The antibody fragment described here covers a small patch of the bacterial DNA-binding protein HU-beta, where one helix ends, a short loop turns, and the next helix begins. The patch offers a mixture of charged, polar and nonpolar groups.

Target sequence: MNKSELIDIIASKAEISKAAAGRAVEAITSGITDALAKGDTVTLVGFGTFDVRERAARKGRNPKTGVEIDIAASKVPGFRAGKTLKEAVNK

Starting antibody Fv: VH: EVQLVQSGAEVKKPGSSVKVSCKASGGIFRLYKTSWVRQAPGQGLEWMGGIIPILGEINYAQKFQGRVTITADESTSTAYMELSSLRSEDTAVYYCARRPVLPGKQDYPSWGQGTLVTVSS VL: NFMLTQPHSVSESPGKTVTISCTRSSGSIRSGTVYWYQQRPGSAPTTVIYRGTNRPSGVPDRFSGSIDSSSNSASLTISGLKTEDEADYYCQSLDTDTGTRVFGGGTKLTVL

The two are predicted to dock like this:
Amino acid sequence: MNKSELIDIIASKAEISKAAAGRAVEAITSGITDALAKGDTVTLVGFGTFDVRERAARKGRNPKTGVEIDIAASKVPGFRAGKTLKEAVNK
Amino acid sequence: EVQLVQSGAEVKKPGSSVKVSCKASGGIFRLYKTSWVRQAPGQGLEWMGGIIPILGEINYAQKFQGRVTITADESTSTAYMELSSLRSEDTAVYYCARRPVLPGKQDYPSWGQGTLVTVSS
Amino acid sequence: NFMLTQPHSVSESPGKTVTISCTRSSGSIRSGTVYWYQQRPGSAPTTVIYRGTNRPSGVPDRFSGSIDSSSNSASLTISGLKTEDEADYYCQSLDTDTGTRVFGGGTKLTVL
């Protein structure tokens, strides 16, 4: 399922135009992005939580040279499924 | 349950405009969608347009594009439909219909009582 | 842009069952957008089926709605017909491409 197909589903279920559904999807993705960038989480009860995890600094190797390098700490966006969604997938 | 009360019957001359109101009792105005539907004598129902205030969405049937304007006033819980450049073919009963934006049980449209608009020369 | 086609009229005897079809010309019919309205002479329409299959409270359970994806149609079925069911019936659906709604042409039900 791609974004266009998801928009079609939203338009039908919410009984709005595809244009309005498209704006809603853009607002949701932008809102989640902005919240995570600030270090906040986004929780949709019954669905799941969007959050940010930190990955610690570590050692790696330059794939071209084989030389050991330091890899800086980084932040990784993630999603944790809620109970209702987990149950729906295992039906 | 939402009650919808429409403005009274009007007699208009060709070339003029009419503005019909639809006032809702109860509920939070922004949580509703409103449609306007007309019915000429002896004819079927014809969808004219609708407004979804919380989404900023207004849509018109192609037949009425350019002649119909749908607005809403949240402070009075009232939707309006204005039809311009009236012709005798615009003689009809005009209905508003309103339903909740959010899907749920019993989220079907409620209908106003209708407003007769007569266009005569 | 699609059309909803209904039979112009149907008739049946009291106590029997009638089915009124509503066929969508293009794009898939979706139950979540389908509505059925009853209109008695001189009265505003009232909703008898919403979201394809759901019945408003106060509407008798002899009214039912269904969707047939293979024929791209919705149906209103009225069992145990009563003379009070004599009315015009309209189907309606959303055109998601334009955000506009489309009515069928209406069906006059006569109970003989």

Binder residues are labelled HC for the heavy chain or LC for the light chain, and are numbered sequentially along each. Residues without a chain label belong to the target, where the patch runs roughly from Ala11 to Ala20. Each mutant is made from, and compared with, the best design so far, called the baseline. All structures and changes in binding are computed, and only experiments could confirm them.

The first mutant carries LC Arg30→Ser in CDR-L1, one of the six antigen-binding loops. The starting antibody cannot be placed reliably on the target, so what the arginine touches is unknown. Predicted affinity stays about the same. The mutant's placement is also uncertain, leaving no contacts to interpret, and the starting design remains the baseline.

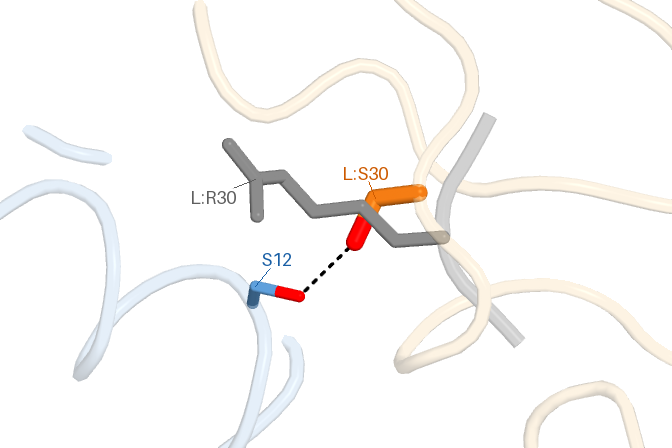
LC Arg30→Ser is shown near target Ser12, with the old side chain in gray, the new one in orange and the target in blue. In every panel, a dashed line is a polar contact in that particular model; the discussion ignores those that don't recur across predictions.

The next mutant combines LC Arg30→Gly with LC Thr96→Tyr in CDR-L3, removing one side chain and enlarging another. Neither original residue has contacts that can be assigned. The pair is predicted to weaken binding and is set aside. No dependable complex emerges, and the loss could come from the flexible glycine, the bulky tyrosine or both.

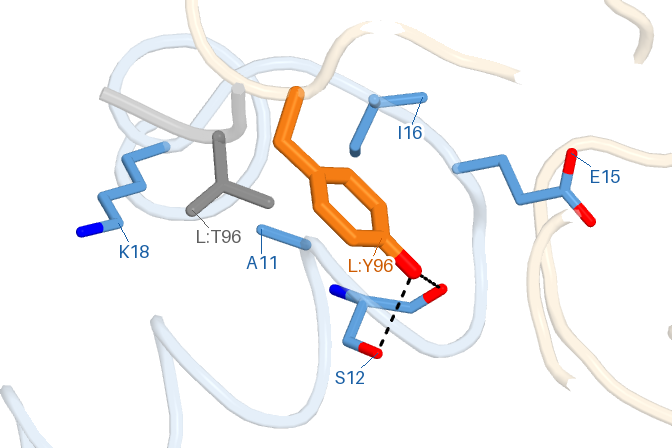
LC Thr96→Tyr is shown with target Ala11, Ser12, Glu15, Ile16 and Lys18.

HC Leu55→Trp puts a large aromatic ring in CDR-H2, in place of a leucine whose partners are likewise undefined. The mutant is predicted to bind about as well as the baseline. Extra nonpolar surface here does not settle the antibody into a clear orientation, and leucine stays.

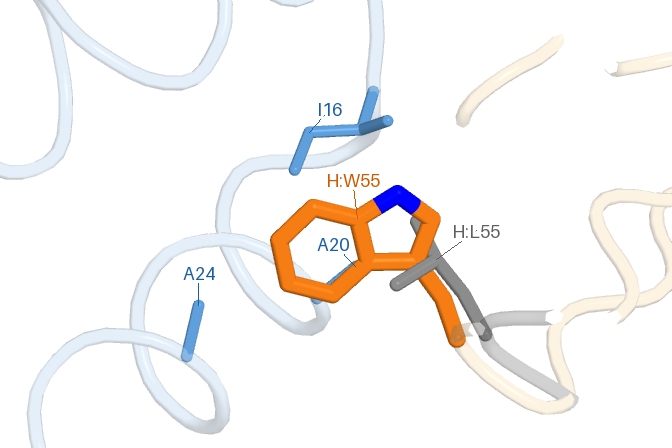
HC Leu55→Trp is shown with target Ile16, Ala20 and Ala24.

HC Lys33→Arg exchanges one positive side chain for another in CDR-H1, where the lysine has no established contacts. Predicted affinity rises, and this mutant becomes the baseline. The complex can now be modelled with confidence, and the arginine forms hydrogen bonds to the backbone of target Ala14 and Glu15. Since the charge is unchanged, the likely advantage is geometry. Lysine ends in a single amino group, whereas the flat guanidinium group of arginine spreads its hydrogen bond donors widely enough to reach neighbouring carbonyl oxygens.

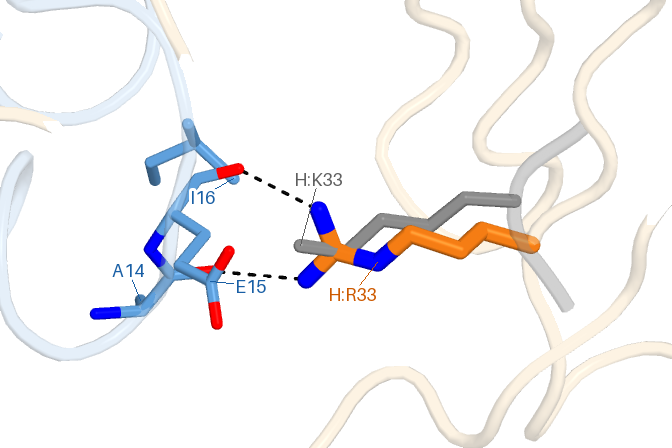
HC Lys33→Arg is shown with target Ala14, Glu15 and Ile16.

LC Tyr35→Asn and LC Thr96→Trp are then made together. The tyrosine, in CDR-L1, lies against target Glu15 and hydrogen bonds to it. The threonine rests on Ala11 and Lys18, and its backbone hydrogen bonds to that of Lys18. This mutant is predicted to bind far worse and is discarded. It no longer has a reliable position on the target. Asparagine may be too short to reach Glu15, and tryptophan may crowd the backbone pairing, but the two effects cannot be separated.

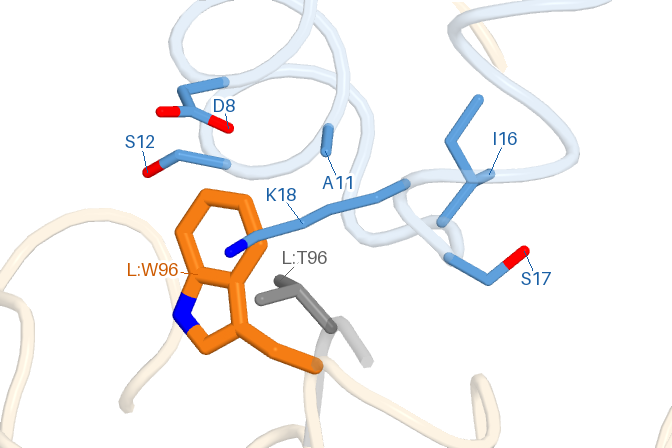
LC Thr96→Trp is shown with target Asp8, Ala11, Ser12, Ile16, Ser17 and Lys18.

LC Thr96→Asp changes only that threonine, the residue lying on Ala11 and paired with the backbone of Lys18. Predicted affinity falls sharply, so threonine is kept. The antibody's placement again becomes uncertain. A negative charge might seem a good match for Lys18, but a carboxylate is costly to remove from water, and target Asp8 is also nearby. The site probably suits a compact, uncharged side chain.

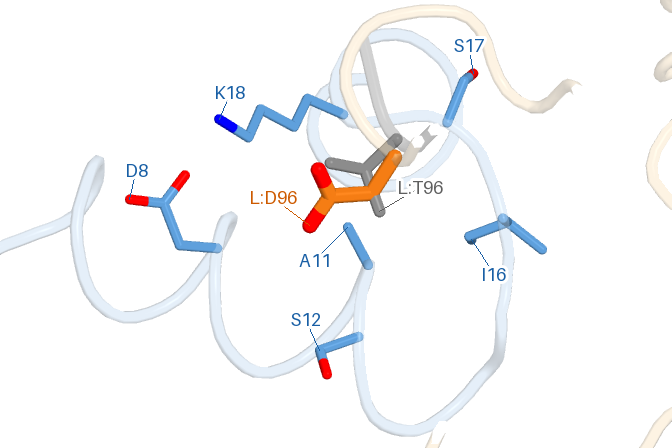
LC Thr96→Asp is shown with target Asp8, Ala11, Ser12, Ile16, Ser17 and Lys18.

HC Arg33→Met substitutes a long, neutral side chain for the arginine that hydrogen bonds to the backbone of Ala14 and Glu15. The mutation is predicted to weaken binding, and the baseline stands. Methionine only grazes Ala14, Glu15 and Ile16. Elsewhere, HC Arg99 comes to rest against Glu15 and LC Arg101 gains a hydrogen bond to its backbone, but these apparently do not compensate. As the comparison with lysine suggests, length alone seems insufficient at HC position 33.

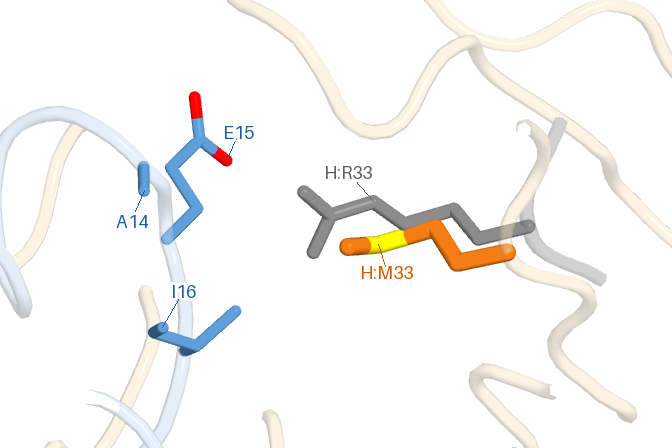
HC Arg33→Met is shown with target Ala14, Glu15 and Ile16.

Another double mutant joins HC Glu57→Ile in CDR-H2 with LC Thr33→Pro in CDR-L1. The glutamate hydrogen bonds to target Ser17, and the threonine to Glu15. Together the mutations are predicted to strengthen binding, and both enter the baseline. The two hydrogen bonds disappear: isoleucine sits lightly on Ile16 and Ala20, while proline packs against Glu15. HC Arg33 and LC Arg101 also close in on Glu15, although LC Leu94 loses its contact with Ile16. Proline may stiffen its loop, and removing a negative charge may help the binder approach Glu15. Neither mutation is tested alone, so the credit belongs to the pair.

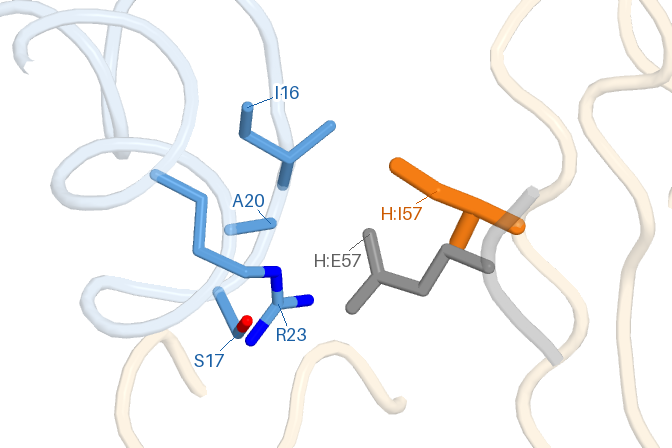
HC Glu57→Ile is shown with target Ile16, Ser17, Ala20 and Arg23.

LC Gly32→Phe adds an aromatic ring beside the new proline, at a glycine that only brushes target Ser12. The mutant is predicted to bind worse and is dropped. Phenylalanine makes the same faint contact, so the interface does not explain the loss. One possibility is that CDR-L1 needs a backbone shape that glycine adopts more easily.

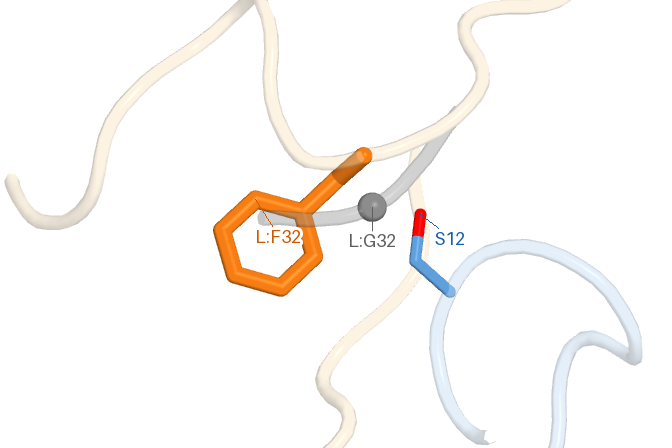
LC Gly32→Phe is shown with target Ser12.

HC Arg33→Ser and HC Arg99→Leu replace two arginines at once. The first lies against Glu15 and bonds to the backbone there and at Ala14, while the second, in CDR-H3, forms a salt bridge with Glu15. Predicted affinity falls steeply, and both arginines are retained. Serine makes no lasting contact, and leucine scarcely reaches Glu15. LC Arg51 gains a salt bridge to Glu15 and LC Leu94 regains Ile16, but LC Ser31 loses its hydrogen bond to Ser12 and LC Thr96 its packing against Lys18. Taking two polar partners from the target loop probably accounts for the loss, though the share due to HC Arg99 is not isolated.

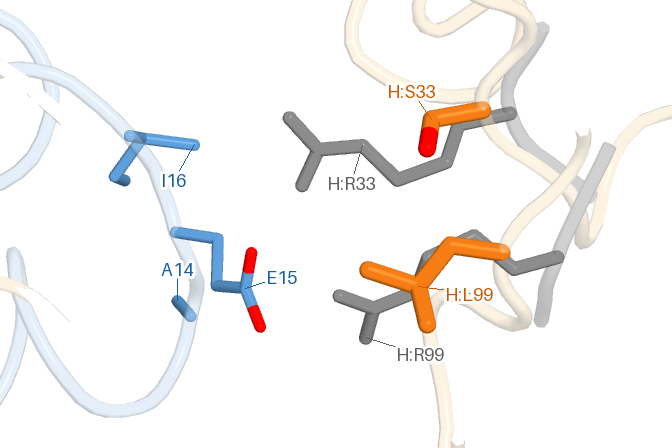
HC Arg33→Ser and HC Arg99→Leu are shown with target Ala14, Glu15 and Ile16.

LC Leu94→Phe enlarges a nonpolar CDR-L3 residue that, in the baseline, packs against Glu15 alone. This mutant is predicted to bind better and becomes the baseline. Phenylalanine spans both Glu15 and Ile16. In addition, HC Pro103 now meets Lys13, and LC Arg51 in CDR-L2 forms a hydrogen bond to the Lys13 backbone and a salt bridge to Glu15, while LC Arg101 gives up its packing against Glu15. The broader ring plausibly fills the space over the target loop and helps the surrounding residues settle.

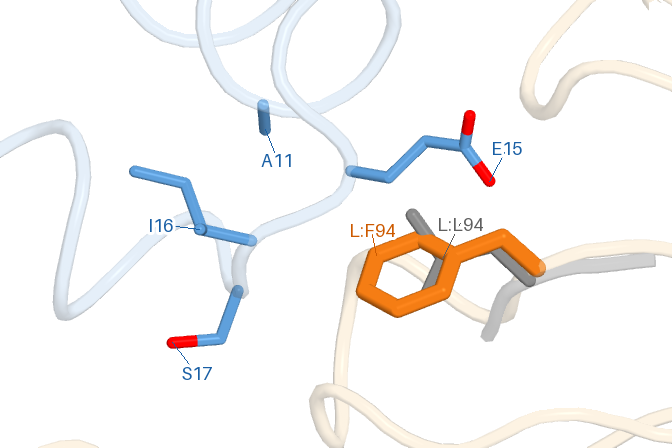
LC Leu94→Phe is shown with target Ala11, Glu15, Ile16 and Ser17.

LC Ser31→Lys brings a positive charge to a CDR-L1 residue whose backbone hydrogen bonds to target Ser12. Predicted binding is essentially unchanged, and serine stays. Lysine keeps the hydrogen bond, although LC Thr96 no longer packs against Lys18. A contact made by the main chain can survive a change of side chain, which probably explains the tolerance.

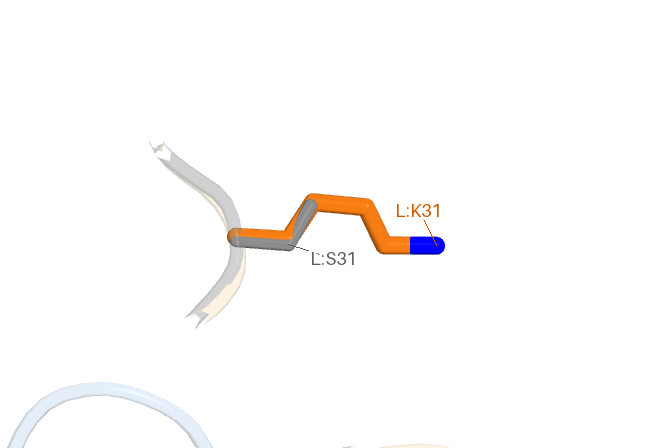
LC Ser31→Lys is shown with no target residue close enough to be drawn.

LC Arg101→Met alters a CDR-L3 arginine that forms a salt bridge with Glu15. Predicted affinity falls, and the mutation is not kept. Methionine finds no steady partner on the target. It has neither a positive charge nor a side-chain hydrogen bond donor, so it probably leaves the Glu15 carboxylate less well satisfied.

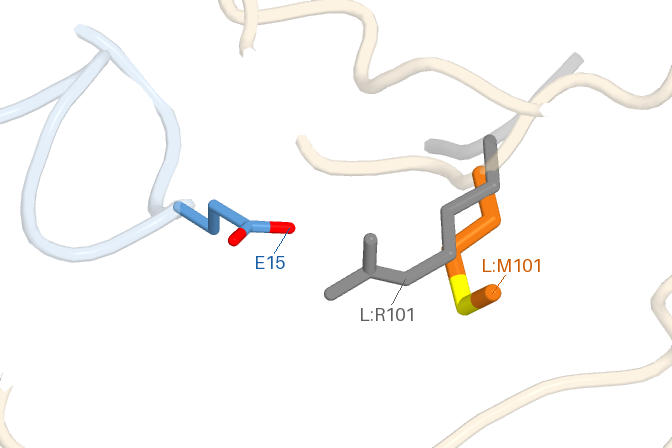
LC Arg101→Met is shown with target Glu15.

HC Pro103→Gln places a flexible, polar residue in CDR-H3 where proline rests against Lys13. The mutant is predicted to bind much like the baseline, which is retained. Glutamine has only slight contact with Lys13, and LC Arg51 loses both its hydrogen bond to Lys13 and its salt bridge to Glu15. These interactions may therefore contribute little, a reminder that contacts in a model are not equally valuable.

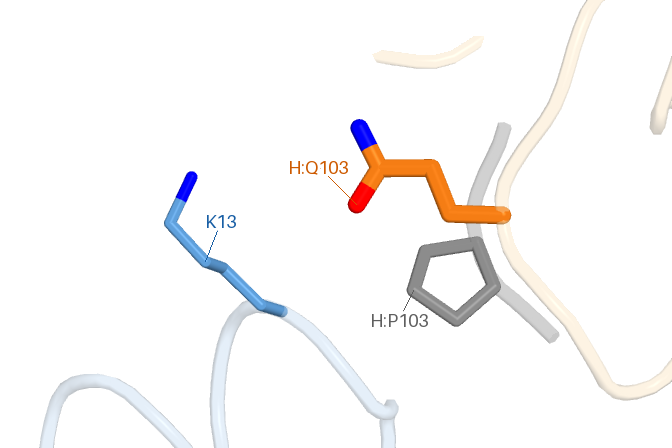
HC Pro103→Gln is shown with target Lys13.

HC Arg33→Gly is combined with LC Arg101→Phe. The HC arginine bonds to the backbone of Ala14 and Glu15 and lies against the latter, while the LC arginine pairs with the Glu15 carboxylate. The combination is predicted to weaken binding and is set aside. Glycine has no stable contact, and phenylalanine packs against Glu15 without a polar bond. HC Ile57 settles onto Ile16, while HC Pro103 leaves Lys13. The loss is consistent with the methionine mutants at both positions, but cannot be divided between them.

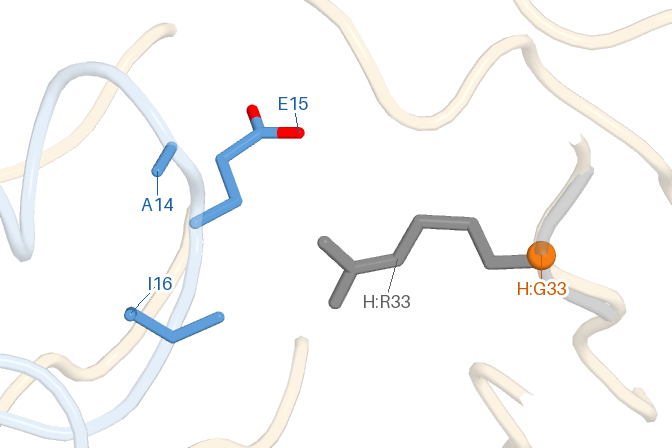
HC Arg33→Gly is shown with target Ala14, Glu15 and Ile16.

LC Thr96→Gln puts a longer, still neutral side chain at the position that touches Ala11 and Lys18 and pairs with the Lys18 backbone. The mutant is predicted to bind worse, so threonine remains. Glutamine preserves all of those contacts, and they offer no explanation for the difference. Considered alongside aspartate, it suggests that the short, branched shape of threonine helps to hold this part of CDR-L3 in position.

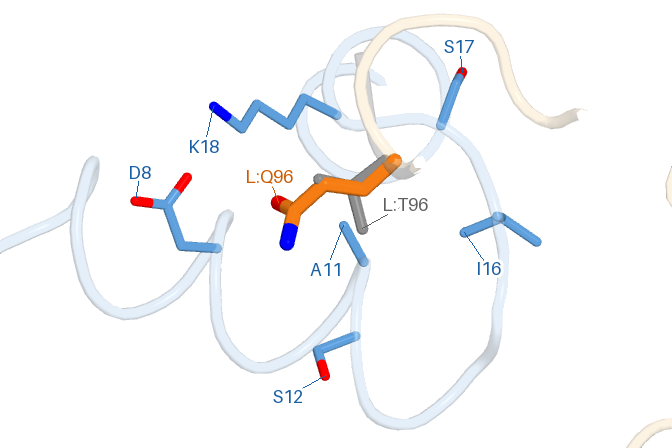
LC Thr96→Gln is shown with target Asp8, Ala11, Ser12, Ile16, Ser17 and Lys18.

LC Arg101→Tyr exchanges the arginine salt-bridged to Glu15 for an aromatic residue with a hydroxyl group. Predicted affinity holds about level, and the baseline keeps arginine. Tyrosine both hydrogen bonds to Glu15 and lies against it, while HC Pro103 loses Lys13 and LC Arg51 loses its bonds to Lys13 and Glu15. The contrast with methionine suggests that a well-packed hydrogen bond donor can stand in for the positive charge here.

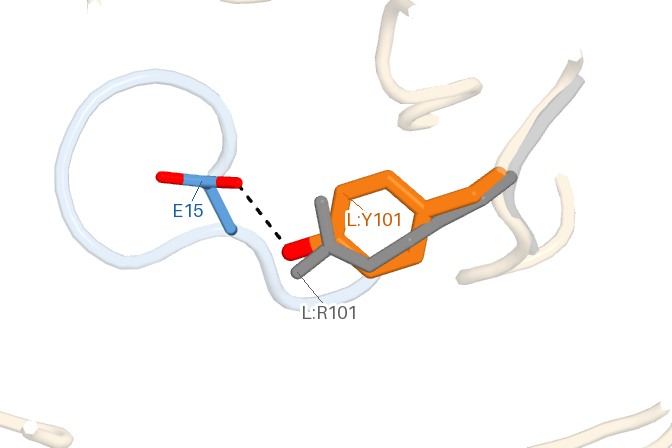
LC Arg101→Tyr is shown with target Glu15.

The best design overall is the baseline carrying HC Lys33→Arg, HC Glu57→Ile, LC Thr33→Pro and LC Leu94→Phe. It is predicted to bind far better than the starting antibody, and its interface is modelled with moderate confidence.

Final antibody Fv: VH: EVQLVQSGAEVKKPGSSVKVSCKASGGIFRLYRTSWVRQAPGQGLEWMGGIIPILGIINYAQKFQGRVTITADESTSTAYMELSSLRSEDTAVYYCARRPVLPGKQDYPSWGQGTLVTVSS VL: NFMLTQPHSVSESPGKTVTISCTRSSGSIRSGPVYWYQQRPGSAPTTVIYRGTNRPSGVPDRFSGSIDSSSNSASLTISGLKTEDEADYYCQSFDTDTGTRVFGGGTKLTVL

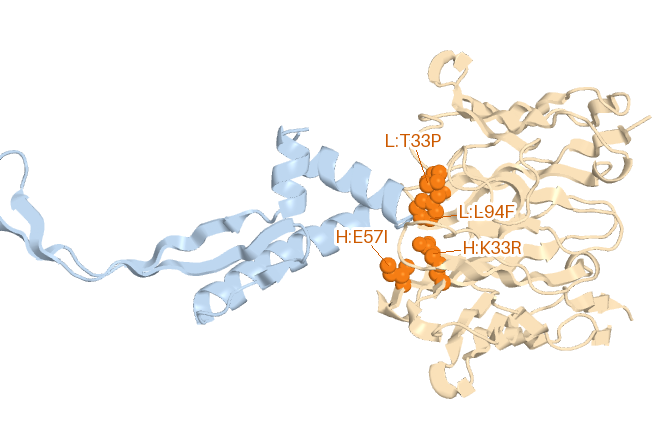
The whole final complex is shown with the target in pale blue, the binder in pale orange and the side chains that differ from the start as orange spheres.

For this target, the predictions favor a binder that surrounds Glu15 and engages the backbone around it. Arginine is the preferred residue at HC position 33, where it bonds to the main chain of Ala14 and Glu15. HC Arg99, LC Tyr35 and LC Arg101 supply polar partners for Glu15, although only the last is tested alone, and there tyrosine serves about as well. Phenylalanine at LC position 94 covers Glu15 and Ile16, and LC Pro33 and HC Ile57 are favored as a pair. Beside this cluster, the compact, neutral LC Thr96 fits against Ala11 and Lys18, while LC Asp97 forms a salt bridge with Lys18.

The predictions argue against stripping hydrogen bond donors from HC position 33 or LC position 101, placing an acidic or larger residue at LC position 96, or putting a bulky ring in place of LC Gly32. They leave more freedom at LC Ser31, which meets the target through its backbone, and at HC Pro103, whose packing against Lys13 appears dispensable.